# Antibody replacements against a TfoX N-terminal domain protein

The binder, an antibody Fv, covers a largely helical surface of a TfoX N-terminal domain-containing protein from Pseudomonadota, where acidic side chains sit beside hydrophobic ones. All structures and binding outcomes here are computed, and none has been measured.

Target sequence: MPLSPGFSDYVVELLAGLGRVEARRMFGGAGLFRDGVMFGVLLNDVVYFRVDDALQADLKAQGSEPWVYTRNDEAREMGYWRMPETAADDPDEAVDVARRSYAAAVKRKGDGVTKPKRTAAKKAPVKKAATVKSPAKARAKK

Starting design: VH: QITLKESGPTLVKPTQTLTLTCTVSGFSVSDYRVHWIRQPPGKALEWLGVIKLDGDTRYNAAFMSRLTITKDNSKNQVVLTMNNMDPVDTATYYCARPFVFVVSFAYWGQGTLVTVSS VL: DIQMTQSPSSLSASVGDRVTITCKASQDIYNKLAWYQQKPGKAPKLLIYDASRLRTGVPDRFSGSGYGTDFTFTISSLQPEDIATYFCQQTYDYPYTFGQGTKLEIK

Backbone model:
Amino acid sequence: MPLSPGFSDYVVELLAGLGRVEARRMFGGAGLFRDGVMFGVLLNDVVYFRVDDALQADLKAQGSEPWVYTRNDEAREMGYWRMPETAADDPDEAVDVARRSYAAAVKRKGDGVTKPKRTAAKKAPVKKAATVKSPAKARAKK
Amino acid sequence: QITLKESGPTLVKPTQTLTLTCTVSGFSVSDYRVHWIRQPPGKALEWLGVIKLDGDTRYNAAFMSRLTITKDNSKNQVVLTMNNMDPVDTATYYCARPFVFVVSFAYWGQGTLVTVSS
Amino acid sequence: DIQMTQSPSSLSASVGDRVTITCKASQDIYNKLAWYQQKPGKAPKLLIYDASRLRTGVPDRFSGSGYGTDFTFTISSLQPEDIATYFCQQTYDYPYTFGQGTKLEIK
């Protein structure tokens, strides 16, 4: 499933409290980046966050689910968990979860001596969210 | 507790301009998109438009020529302006807020019935 | 615009019955469909989003299924408080469009 039109822009808009967040097109979806570090994945209009053990436990307790990639009938957890409904309904909580996720992603990247789990080495098709937006004048834009 | 409340005139004459104000509490209009939706009596809901966090808007093409949505972040208000009202525009008007990342309207105002007649 | 065709337009059932309402989209909307309950004089209430995900606090007798263009809403065991009009909405692209609704009554 491709992302719905405008989904990436919507997510970036709502996570503005984390700082400068980018959505970069990736195969099948998009990656969420801050300061060049990927901390999130957008797939099928679902936001997944990179987790450490503590964040994973908290998200699981809130009814979240892991992103599971199935290949050759083998399921693999990718180290990302779905944004729970409570955070999806509260932008301050969403930003707080994203901040914890970013910290986990930074730690994993800096741990380069061990073989960290790869989170988003996939090449994504380039899709810019740079469609010119109309001002508040009464004109529909597709 | 999240609430949205529509306020404004309930009776408008044909050709006049309708102005409705959505006052929200429990969230900031700087953090969420707010939509306007109407329901003519006994008919389906019609999506009118949305104002985004940065003030950019999208409108249903059927209403675009007569419709303006604006907001005032400091007052936590979103304003609908609809020009050249006609009796067919008689409807209950709602403001609504979606989930953070899903365009399903989790929160609705109580609605205000606007009657357009001579 | 994406047209949402809902059926039936009205439905009469007994308490305890299984109720099924369908919604068809004029194009592929994947799983981007919501179901609402609306009682007379009240604003709509969101029950289901993304075709099958139950909103927190909604009883589990309500369910949704479907993908693409054909969607189904089910009440597994009808309760007296479920008397309402039910309608779908596509959440895929502007303008977001709604079904005409199904008025549900108790026999």

H: and L: mark the binder's heavy and light chains, each numbered sequentially. Residues without a prefix belong to the target. Each mutant is made from and compared with the working design, the best so far.

## 1. H:Lys52→Gln + H:Tyr59→Val

Problem: Would I regret ordering this pair?

Solution: Probably; predicted binding gets worse. In CDR-H2, H:Lys52 only grazes Glu13 and H:Tyr59 has no stable contact, yet the mutant cannot be placed reliably on the target. The old contacts do not explain the loss.

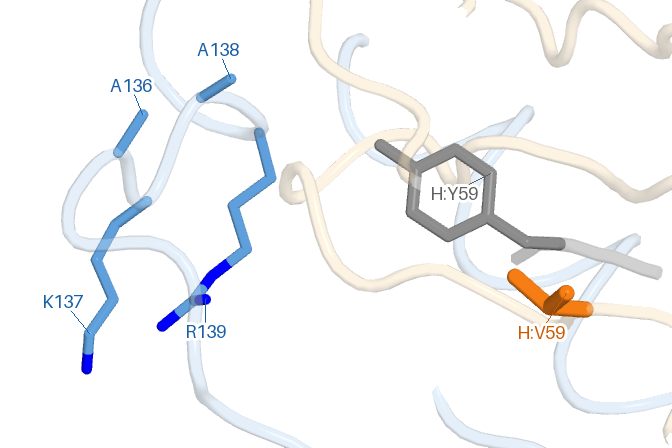
H:Tyr59→Val, with the old side chain gray, the new one orange and target residues Ala136 to Arg139 blue. These views use one predicted model apiece and draw its polar contacts as dashes; the text follows the consensus of the predictions, so the two can differ.

## 2. H:Asp31→Leu + H:Val100→Thr

Problem: True or false: these replacements change binding very little.

Solution: False; modelled binding improves greatly, and both enter the working design. In CDR-H3, H:Val100 packs against Leu14 and Ala88 to Asp90, with backbone hydrogen bonds to Tyr10 and Ala88, whereas threonine just brushes Tyr10. In CDR-H1, H:31 stays marginal.

The pose shifts: H:Tyr32 settles against Asp89, and Glu85 trades a hydrogen bond with L:Tyr49 for a salt bridge with L:Arg53. This rearrangement may explain the gain, but neither replacement can be credited alone.

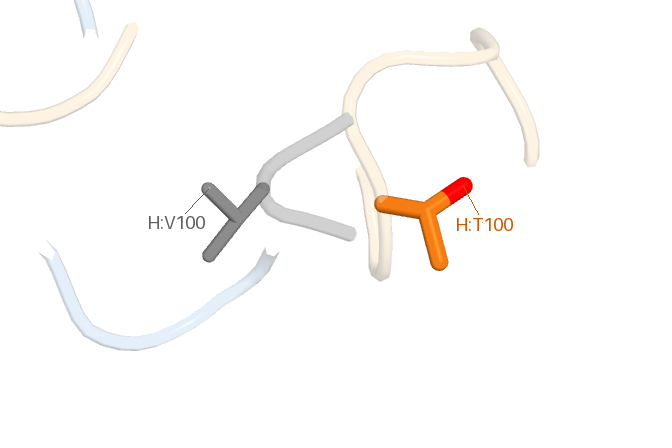
H:Val100→Thr, with the old binder overlaid on the new pose and no target residue near enough to draw.

## 3. H:Thr100→Phe

Problem: Any binding benefit from phenylalanine here?

Solution: None; it is a predicted liability. The ring reaches Tyr10, Glu13, Leu14 and Pro91, touching much more than threonine does, but the binder moves. Its bulk may force a poorer overall fit.

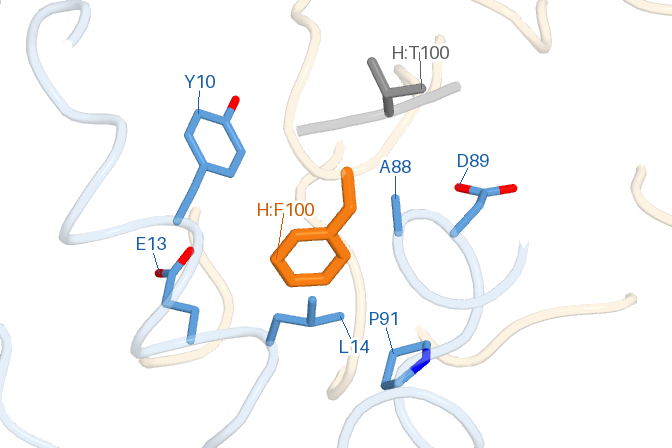
H:Thr100→Phe among Tyr10, Glu13, Leu14 and Pro91.

## 4. H:Tyr32→Met

Problem: Is this replacement one I'd regret?

Solution: Probably; computed binding weakens. Methionine keeps this CDR-H1 position against Pro91 but lacks tyrosine's hydrogen bond to the Asp89 backbone. The salt bridge from L:Arg53 to Glu85 also goes, and new contacts from H:Leu31, H:Arg97 and H:Phe99 apparently cannot compensate.

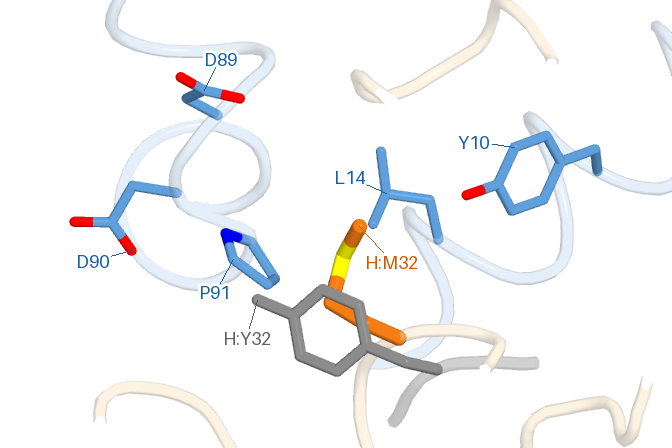
H:Tyr32→Met beside Asp89, Asp90 and Pro91.

## 5. H:Arg58→Asp + H:Phe101→Leu

Problem: True or false: this pair makes little difference to binding.

Solution: False; predicted binding improves, and both are kept. At H:101, leucine retains Phe7, Tyr10 and Leu14, adds Val11 and gives up Val47, Met83 and Ala88. In CDR-H2, H:58 loses its hydrogen bond to the Lys141 backbone, while a shifted pose brings H:Arg33 against Glu13. A smaller hydrophobic side chain may suit this helix face, though its effect is not isolated.

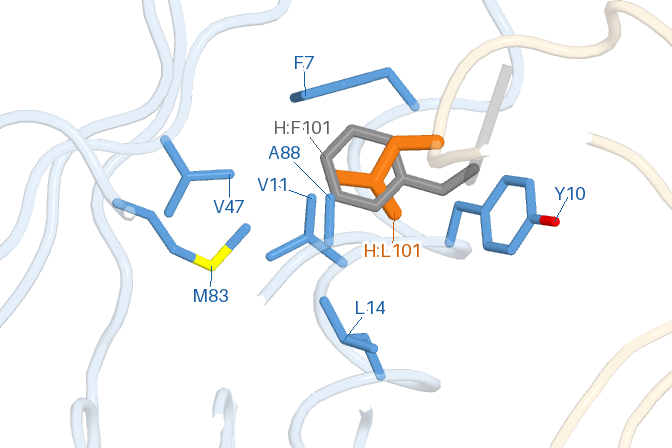
H:Phe101→Leu with Phe7, Tyr10, Val11 and Leu14.

## 6. H:Arg97→Tyr

Problem: Does binding gain anything from tyrosine here?

Solution: No; it is a severe liability in the model. H:Arg97, in CDR-H3, forms a salt bridge with Asp89, which neutral tyrosine cannot reproduce. That probably explains why no dependable binding pose emerges.

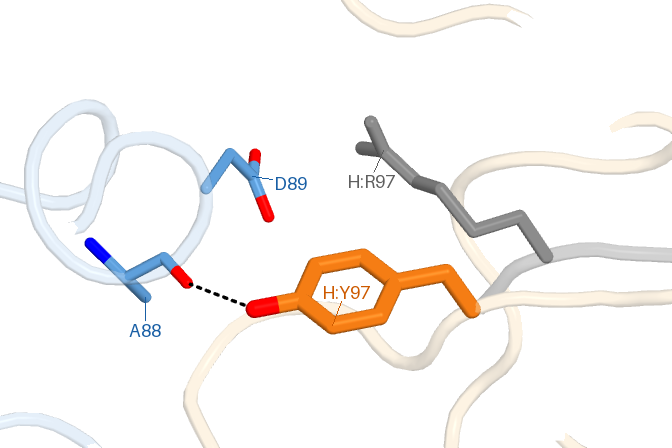
H:Arg97→Tyr near Ala88 and Asp89.

## 7. H:Tyr32→Val + H:Asp56→Phe

Problem: Would I be sorry to have ordered this mutant?

Solution: Probably; expected binding drops. Valine only skims Asp89, losing tyrosine's hydrogen bond and Pro91 packing. H:56, previously without a steady partner, now meets Ala136. As the pose shifts, H:Leu31 gains packing on Pro91 and H:Arg33 loses it on Glu13. The missing tyrosine is a plausible cause, given mutant 4.

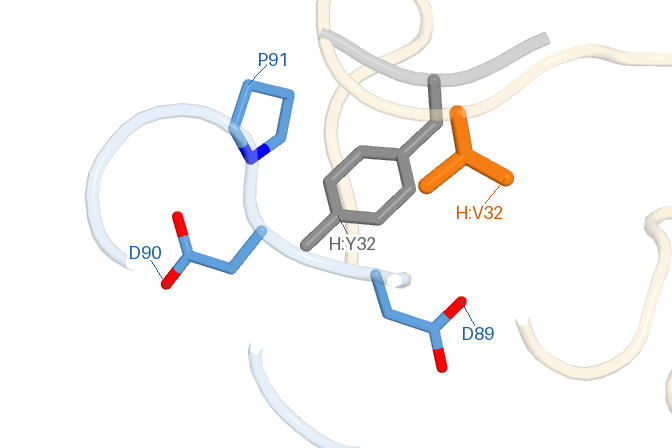
H:Tyr32→Val beside Asp89, Asp90 and Pro91.

## 8. H:Leu53→Arg

Problem: True or false: arginine here leaves binding much the same.

Solution: False; computed binding improves, and arginine is carried forward. This CDR-H2 residue keeps leucine's packing and main-chain hydrogen bond with Glu13, and adds a hydrogen bond to the Glu13 backbone. The pose adjusts, and H:Leu101 reaches Ala88. Arginine seems to suit the site by combining a long packing stem with a hydrogen-donating tip.

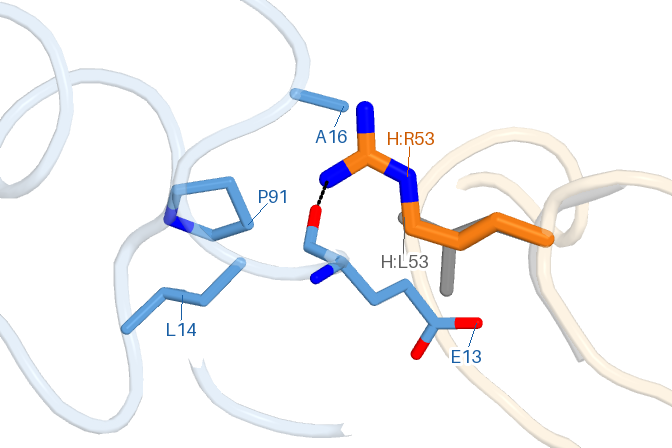
H:Leu53→Arg with Glu13, Leu14, Ala16 and Pro91.

## 9. H:Arg53→Glu

Problem: Any binding benefit from reversing this charge?

Solution: None; predicted binding falls sharply. Arginine's hold on Glu13 gives way to a complex with no trustworthy pose. Repulsion between the two glutamates is a likely reason.

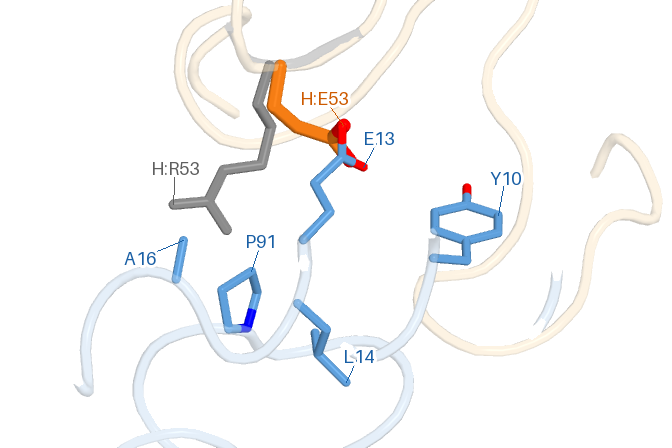
H:Arg53→Glu overlaid on the earlier pose, near Glu13, Leu14 and Ala16.

## 10. H:Tyr32→Leu + H:Arg33→Lys

Problem: Is this pair an order I'd regret?

Solution: Probably; modelled binding gets far worse. H:Tyr32 holds the Asp89 backbone and Pro91, while H:Arg33 lies against Tyr10 and salt-bridges Glu13. The mutant has no reliable placement. Keeping the positive charge is not enough here, though either replacement could be responsible.

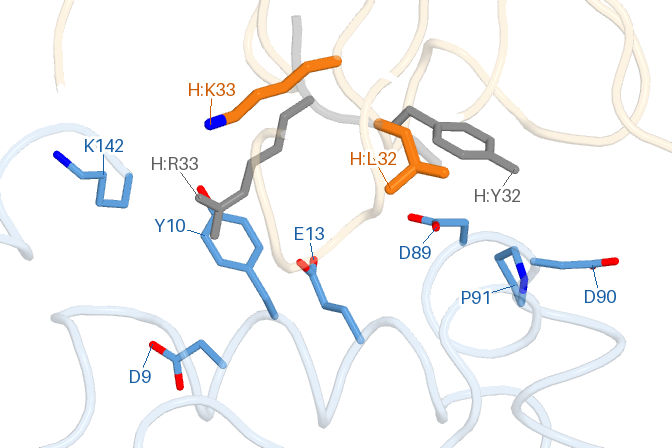
H:Tyr32→Leu + H:Arg33→Lys with Tyr10, Glu13, Asp89 and Pro91.

## 11. H:Arg97→His + L:Tyr30→Ile

Problem: True or false: binding hardly changes with this pair.

Solution: False; predicted binding deteriorates greatly. The original residues supply the Asp89 salt bridge and CDR-L1 packing on Met1 and Pro2, and the mutant's pose is uncertain. Short, mostly neutral histidine is probably a poor partner for Asp89, echoing mutant 6, but L:Ile30 may contribute.

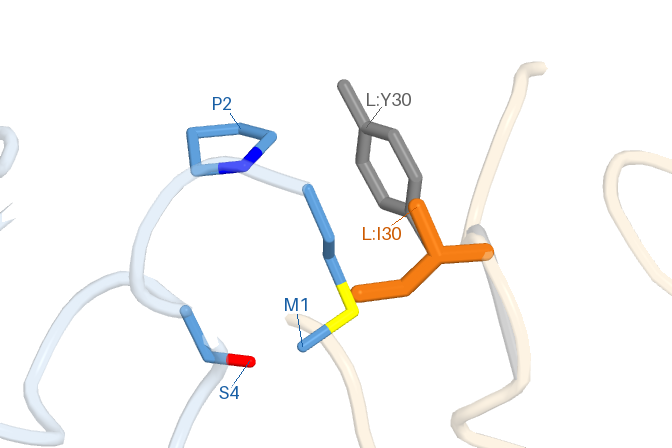
L:Tyr30→Ile overlaid on the earlier pose, beside Met1, Pro2 and Ser4.

## 12. H:Arg53→Lys + L:Pro95→Glu

Problem: Do these replacements offer any binding benefit?

Solution: No; they carry a large computed penalty. Lysine stays against Glu13 but lacks arginine's extra hydrogen bond. H:Thr100 loses the hydrogen bonds it now makes to Asp89, and H:Leu101 leaves Ala88. L:Pro95 only grazes Lys137 and glutamate finds no steady partner, but removing proline could reshape CDR-L3, so the cause remains ambiguous.

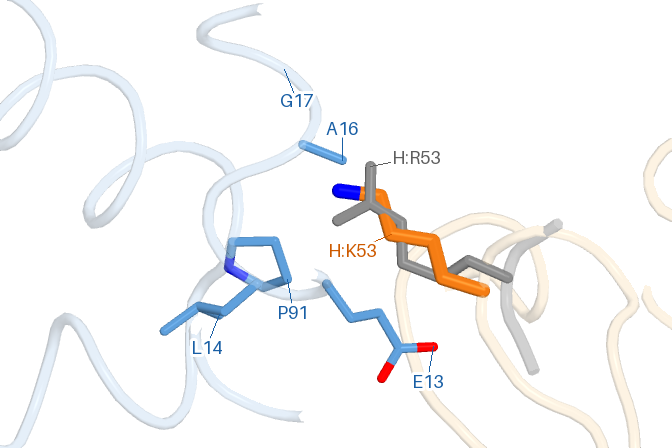
H:Arg53→Lys with Glu13, Leu14, Ala16 and Gly17.

## 13. H:Phe99→Arg + L:Tyr94→Ser

Problem: Would I regret this combination, binding-wise?

Solution: Not really; predicted binding is about unchanged, and the working design stays. Arginine replaces faint contacts at H:99 with a salt bridge to Glu85, while serine gives up L:Tyr94's hydrogen bonds with Lys137 and Arg139. H:Thr100 also loses some contact, and H:Leu101 trades Ala88 for Phe7. Gains and losses may cancel.

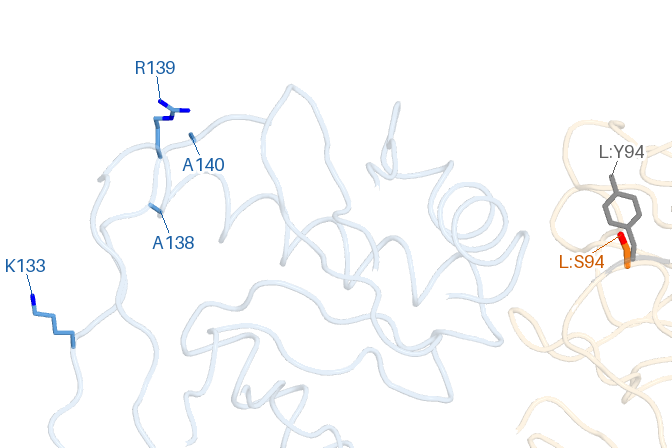
L:Tyr94→Ser near Lys133, Ala138, Arg139 and Ala140.

## 14. H:Tyr32→Trp + H:Asp56→Ser

Problem: True or false: this mutant binds much like the working design.

Solution: False; modelled binding is far weaker. Tryptophan rests on Asp89 and Pro91 without tyrosine's hydrogen bond, and serine drops the salt bridge H:Asp56 now makes with Lys141. H:Thr100 also loses its Tyr10 packing and Asp89 hydrogen bonds. A larger ring apparently cannot offset these combined losses.

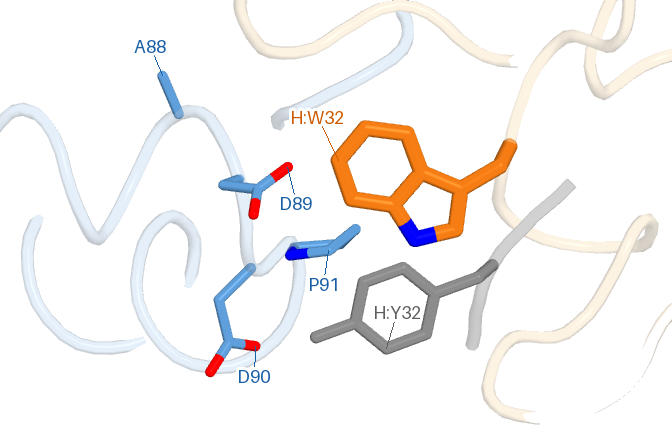
H:Tyr32→Trp beside Ala88 to Pro91.

## 15. H:Arg33→Ser + H:Val103→Ile

Problem: Is there a binding gain from this pair?

Solution: None; it is a major predicted liability. H:Arg33 engages Tyr10 and Glu13, whereas H:Val103 scarcely reaches Tyr10, and the mutant finds no convincing pose. Removing the Glu13 salt bridge is the likelier cause, though it is not tested alone.

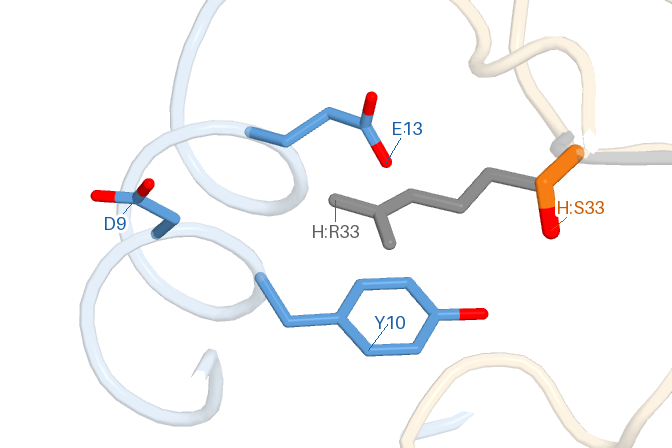
H:Arg33→Ser overlaid on the earlier pose, with Asp9, Tyr10 and Glu13.

## 16. H:Arg53→His + L:Tyr94→Thr

Problem: Is this mutant something I'd regret ordering?

Solution: Probably; computed binding declines. Histidine packs against and hydrogen-bonds Glu13 but lacks the backbone bonds seen with arginine. Threonine loses L:Tyr94's hold on Lys137 and Arg139. Either loss could matter.

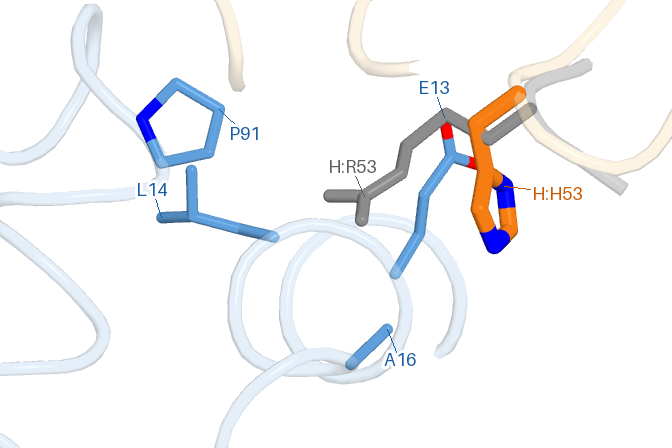
H:Arg53→His with Glu13, Leu14, Ala16 and Pro91.

## What does this target want from a binder?

The best design is mutant 8, with a confidently modelled interface and far better predicted binding than the start. It carries H:Asp31→Leu + H:Leu53→Arg + H:Arg58→Asp + H:Val100→Thr + H:Phe101→Leu.

Final design: VH: QITLKESGPTLVKPTQTLTLTCTVSGFSVSLYRVHWIRQPPGKALEWLGVIKRDGDTDYNAAFMSRLTITKDNSKNQVVLTMNNMDPVDTATYYCARPFTLVVSFAYWGQGTLVTVSS VL: DIQMTQSPSSLSASVGDRVTITCKASQDIYNKLAWYQQKPGKAPKLLIYDASRLRTGVPDRFSGSGYGTDFTFTISSLQPEDIATYFCQQTYDYPYTFGQGTKLEIK

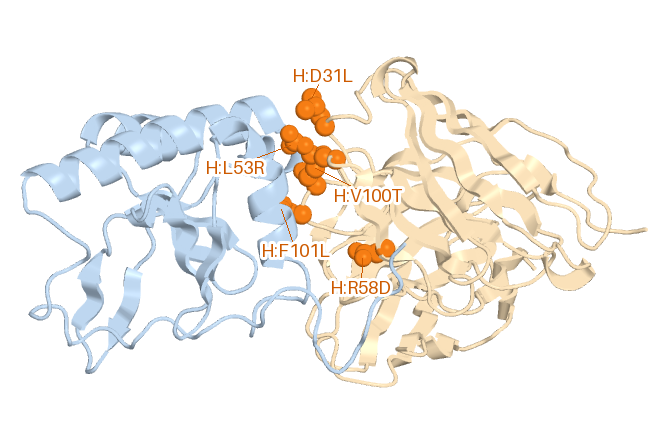
The final complex, with the target pale blue, the binder pale orange and side chains that differ from the start as orange spheres.

The predictions favor arginines facing the acidic residues: H:Arg97 at Asp89, and H:Arg33 and H:Arg53 at Glu13. They also favor tyrosine at H:32, which both bonds to the Asp89 backbone and covers Pro91. Against Tyr10, Leu14 and Ala88, the preferred design uses the modestly sized H:Thr100 and H:Leu101, although each arrives with a second replacement.

Other modelled contacts are less well tested. L:Lys32 pairs with Asp45 and L:Arg53 with Glu85, light-chain tyrosines cover the target's N-terminus, and H:Asp56 and H:Asp58 meet its basic tail.

The predictions argue against an acid at H:53, a bulky ring at H:100, and giving up H:Tyr32 or the arginines facing Glu13 and Asp89. Extra contacts alone do not ensure better predicted binding.